Researcher: The target is a SAM-dependent methyltransferase from the Parcubacteria group, possibly just one domain.
Target sequence: MKDHPSQKVKFLNLFGYTGVASLFALRAGAEVTHVDASKQTLNWGKENQKVSGLTDLPMRVIEDDVIKFLEREVKRGNKYDAIIMDPPKYGRGPKGETWKIEEMLPKLLSQVQKVLSDKPLFVILTSYATDSSPLSLGYALEQAMKNFRGETEVGELCLLEKSNKRNISLANTAVWSAK
Starting design, a 66-residue minibinder: DDDDFSFTKEELEAFDKALEKLSSKSKEDQVEGFRELKKILASKGVSSRQLNNGFSVFYFFFKLNN

Modelled complex:
Amino acid sequence: MKDHPSQKVKFLNLFGYTGVASLFALRAGAEVTHVDASKQTLNWGKENQKVSGLTDLPMRVIEDDVIKFLEREVKRGNKYDAIIMDPPKYGRGPKGETWKIEEMLPKLLSQVQKVLSDKPLFVILTSYATDSSPLSLGYALEQAMKNFRGETEVGELCLLEKSNKRNISLANTAVWSAK
Amino acid sequence: DDDDFSFTKEELEAFDKALEKLSSKSKEDQVEGFRELKKILASKGVSSRQLNNGFSVFYFFFKLNN
């Protein structure tokens, strides 16, 4: 069920790459802003979207350094209800900005705090960098979200297969969700 | 493959049907939907990292709707 029946959830995808998470958010009914520093963007073919009946999907695609994008959104007063972040260990922005997760994660989370709406729904921080641990990501996210009512969980997101009582592994994440 | 990351109409329909299964109350349907989505997206060269991020997002939207 939608938390706001008269408006769409505002979803922000930082370090969005080819946009699979943005596709899932659109299909879940969200208004999406998708940010990546590379020229790789979702190329979904607007004709394919029209024939599926999802004309004018509410998606904004931004090629930018994520920190610079967030700083501008803070100045604009734009807010988001849900955010996913999948920062690489190292990267470069379109104007040569350097990204190093171990130096810049605190700044990232500080800016994310400032663009969250008053009642955010969830914030997902995932990383497949070999030097990062889920526990350190979980601590960083928990501290960033301490002023919002919710819980931070770390670990593998799974679907339980009831017939075999086995989990199907989905993601290695730190997630804050509202309570 | 190298042209772009886009879906045909048939692929979009299959994607949407699989998402309906993920939104089902049946855990068996959810597992089936997950497997179908994985096949569709893997055929487009989508990495496991991108798939896991997408599933995490949809899972939390689904959780919030229940």
What is the site like?

Modeller: It combines a helix carrying target V20, F24, R27 and A28, strands bearing F11, I84 and F122, and loops containing W44, D86 and L159. All structures and outcomes here are computed, not measured.

Researcher: The first step is L41A, in binder helix 2, where leucine grazes target V20 and F24. Does it favour or disfavour binding?

Modeller: It is predicted to disfavour binding, so the starting design remains the current lead. The variant has no reliable pose, leaving the cause uncertain.

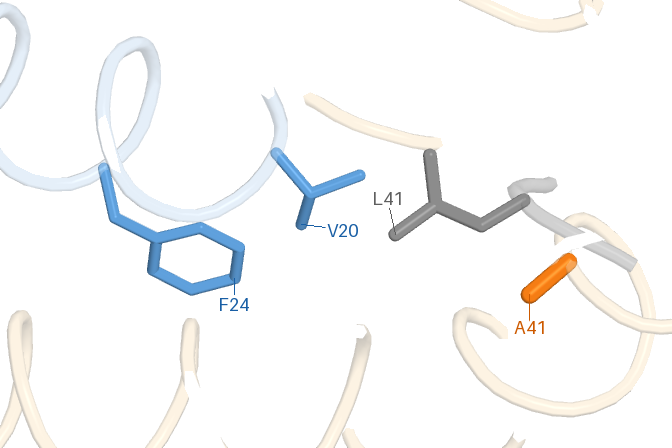
L41A beside target V20 and F24, with the old side chain gray, the new one orange and target residues blue. Only one of the repeated predictions is pictured each time, with dashes for its possible hydrogen bonds; the discussion ignores those that don't recur across predictions.

Researcher: In binder helix 3, F61 packs against target V9, F11, A25, A28, A30 and F122. Does F61M strengthen or weaken the complex?

Modeller: It strengthens the modelled complex and is kept. Methionine retains these partners except F11 and A25. A flexible chain may fit this hydrophobic pocket more comfortably than a rigid ring.

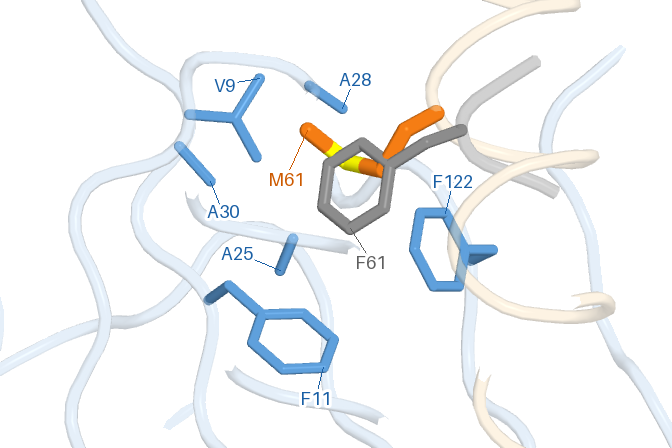
F61M among target V9, F11, A25, A28, A30 and F122.

Researcher: In the binder's opening loop, D4 has no steady partner, while F7 lies against target W44 and hydrogen-bonds through its backbone to N48. Is D4M/F7L beneficial?

Modeller: Yes, it is predicted to be, and both substitutions carry forward. M4 also lacks a steady partner, and L7 only brushes target L23, N48 and V51. These contacts neither explain the gain nor single out either substitution.

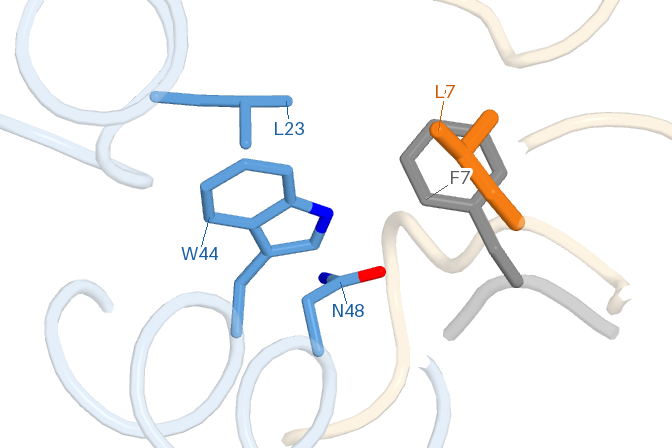
F7L near target L23, W44 and N48.

Researcher: F5, in that loop, rests on target V20 and W44; G54, in helix 3, skims target A21 and F24. True or false: F5V/G54A would outperform the current lead.

Modeller: False, it is expected to underperform. A54 packs against target V20 and F24, but V5 merely grazes target N43, and binder Q50 loses target V20. Lost ring packing or crowding by alanine could be responsible.

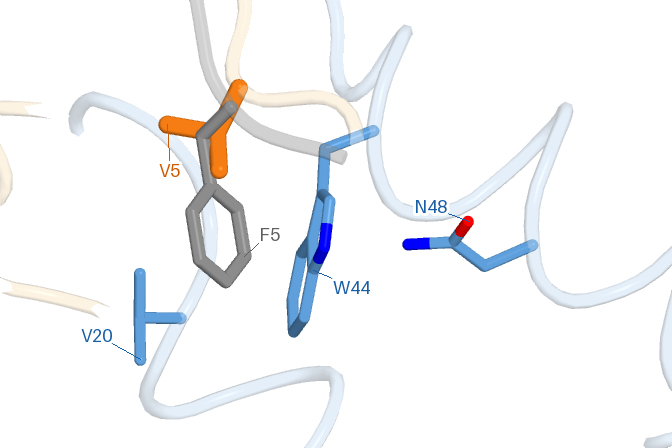
F5V near target V20, W44 and N48.

Researcher: Is F5T/L12N harmful or helpful? It replaces the same ring, plus a helix 1 leucine just reaching target S52.

Modeller: Harmful, by prediction. The binder shifts, with N12 hydrogen-bonding to target R27 and T5 skimming W44 and N48. The new bond may not repay the lost hydrophobic packing, though neither substitution is isolated.

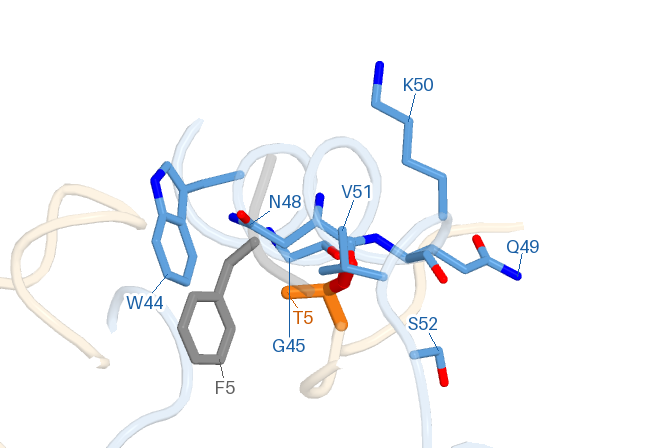
F5T near target W44 and N48, with the old binder laid onto the new pose.

Researcher: N65, in the binder's tail, has no steady contact. Is binding better after N65Q?

Modeller: Not better; predicted binding is about unchanged, and the current lead stays. Glutamine reaches target V9, but this peripheral contact apparently adds little.

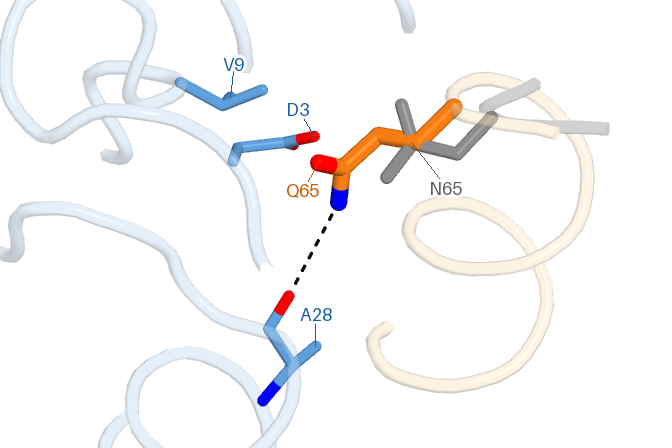
N65Q near target D3, V9 and A28.

Researcher: F55, in helix 3, packs against target F24. Comment on how F55E affects binding.

Modeller: It strongly disfavours predicted binding. Glutamate hardly reaches target F24 and L159. Putting a charge against these hydrophobic residues probably costs hydration without offering a salt bridge in return.

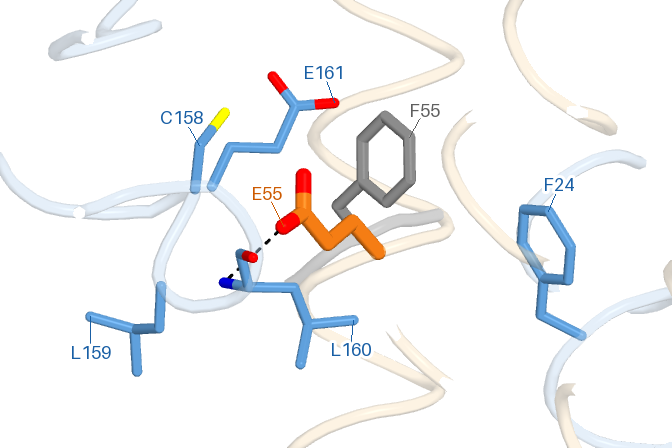
F55E near target F24, L159 and E161.

Researcher: D16, in helix 1, forms a salt bridge with target R27. Does D16P strengthen or weaken the complex?

Modeller: It weakens the computed complex. The pose moves, P16 only grazes target S52, and binder F15 leaves target F24 for S52. Proline removes the bridge and may also distort the helix, since it cannot donate a backbone hydrogen bond.

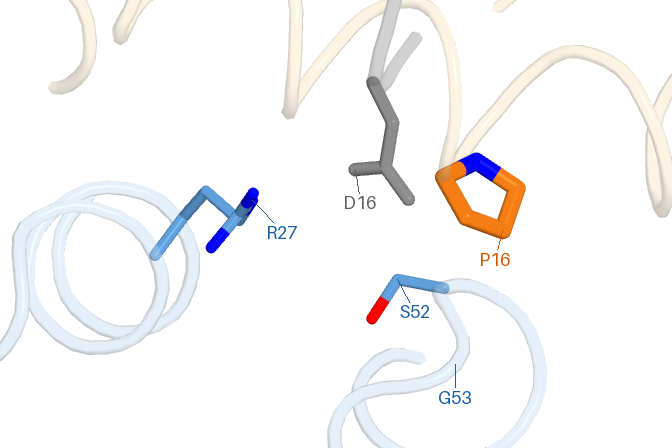
D16P near target R27, S52 and G53.

Researcher: Binder F5 still rests on target V20 and W44. Can F5R be regarded as beneficial?

Modeller: No, it is predicted to be detrimental. R5 makes a backbone hydrogen bond to target W44 but gives up the ring's packing. A charged side chain probably suits this hydrophobic patch poorly.

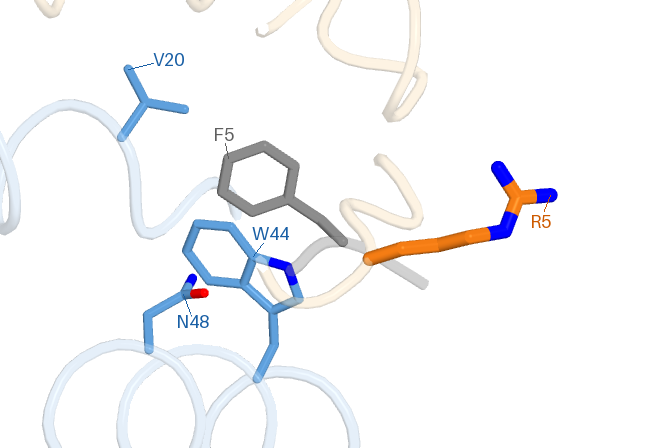
F5R near target V20, W44 and N48.

Researcher: True or false: F5Y, adding a hydroxyl to that ring, would beat the current lead.

Modeller: False, the prediction puts it behind. Tyrosine packs against target T18 and W44 but loses V20. Accommodating the hydroxyl may displace the ring, so being aromatic is not enough.

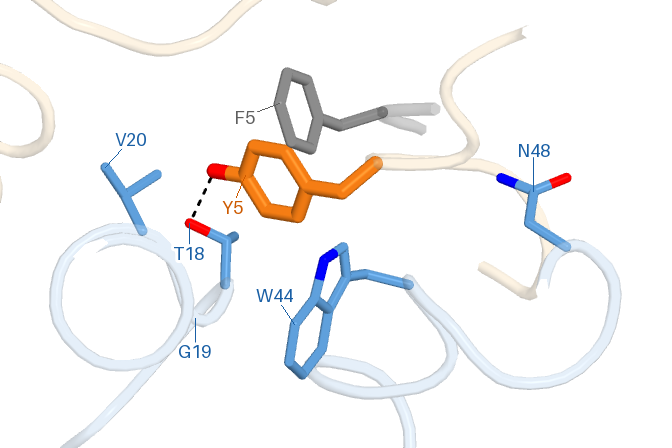
F5Y near target T18, V20 and W44.

Researcher: F15, in helix 1, contacts target L23 and F24, and binder F55 also meets F24. Is F15Y/F55L harmful or helpful?

Modeller: Very harmful in the model. L55 keeps target F24, but Y15 turns to hydrogen-bond with target S52. Binder F5, L41 and V46 lose packing too. The hydroxyl may draw the ring off its hydrophobic seat, although the substitutions' effects cannot be separated.

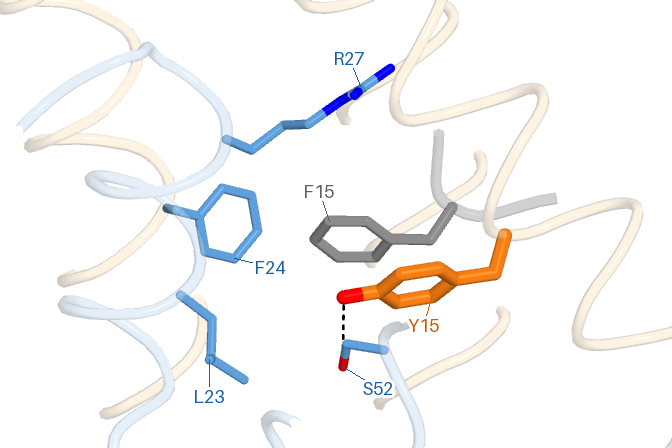
F15Y near target L23, F24, R27 and S52.

Researcher: Binder L7 lightly touches target L23, N48 and V51. Is binding better after L7S, or not?

Modeller: No, predicted binding is far worse. Serine only brushes target V51, the pose shifts, and binder F15 loses target F24. Despite its light contacts, leucine may help position the loop and neighbouring helix.

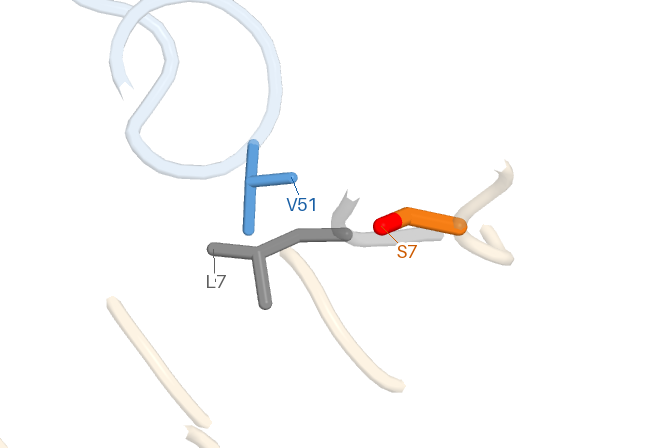
L7S near target V51, with the old binder laid onto the new pose.

Researcher: F34, in helix 2, lies against target I168, and binder F55 against target F24. Does F34Y/F55V favour or disfavour binding?

Modeller: It favours predicted binding, and both substitutions join the current lead. Y34 packs against target L159, while V55 keeps target F24, suggesting that position 55 needs no ring. Binder F5 loses target W44, and binder Y59 loses target L159. The contacts leave the source of the gain unclear.

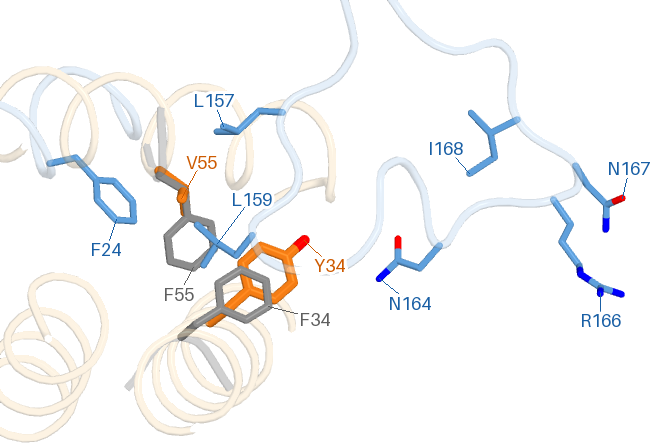
F34Y/F55V near target F24, L159 and I168.

Researcher: Binder F5 now sits on target T18, V20 and L23, and binder M61 on target V9, A28, A30 and F122. Does F5T/M61Y strengthen or weaken the complex?

Modeller: It is predicted to weaken it, so neither is kept. T5 packs against target W44. Y61 hydrogen-bonds to the backbone of target A28 but loses F122. A ring may suit that pocket less well, though threonine could equally be responsible.

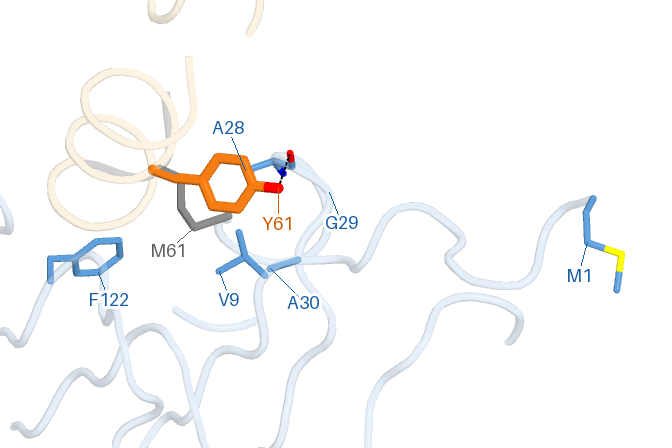
M61Y near target V9, A28, A30 and F122.

Researcher: Is F5V alone beneficial, replacing the ring on target T18, V20 and L23?

Modeller: Yes, it is predicted to be beneficial and is kept. V5's backbone hydrogen-bonds to the backbone of target T18 and to W44. Binder M4 gains packing on target H34 and M59, and binder Y59 regains target L159, which binder Y34 loses. The smaller side chain may let the loop settle closer. The earlier F5V loss involved G54A and preceded F34Y/F55V, so either difference could explain the reversal.

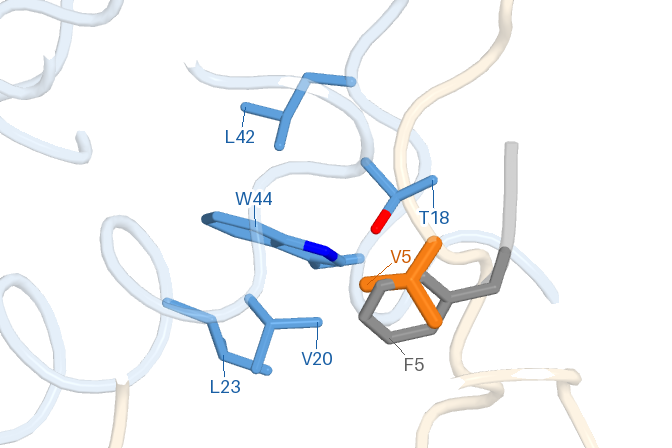
F5V near target T18, V20, L23, L42 and W44.

Researcher: Which design is best overall?

Modeller: The one carrying D4M/F5V/F7L/F34Y/F55V/F61M. Its predicted binding is far better than the starting design's, with a confidently modelled interface.
Final sequence: DDDMVSLTKEELEAFDKALEKLSSKSKEDQVEGYRELKKILASKGVSSRQLNNGVSVFYFMFKLNN

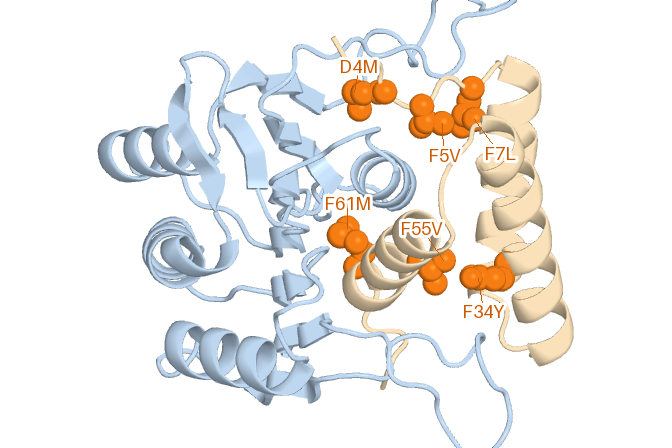
The final complex, with the target pale blue, the binder pale orange and side chains differing from the start as orange spheres.

Researcher: What does this target want from a binder?

Modeller: The predictions favour hydrophobic cover around target F24, from binder F15, L19, L37, L41, L51, V55 and F58. Nearby, binder V57 meets target F11 and I84, while binder F60 and a flexible methionine at 61 meet target F122.

The favoured design keeps charge where it has a partner: binder D16 pairs with target R27, and binder R49 with target D86. Binder Q50 and N53 hydrogen-bond to target T18 and D86, respectively. In the opening loop, M4 packs against target H34, W44 and M59, while V5 and L7 make backbone hydrogen bonds.

The predictions argue against charge at binder position 55, proline at 16, serine at 7 and alanine at 41. Arginine and tyrosine at 5 also fare worse, but judge that position alongside the rest of the design. An added contact alone is no sign of improvement.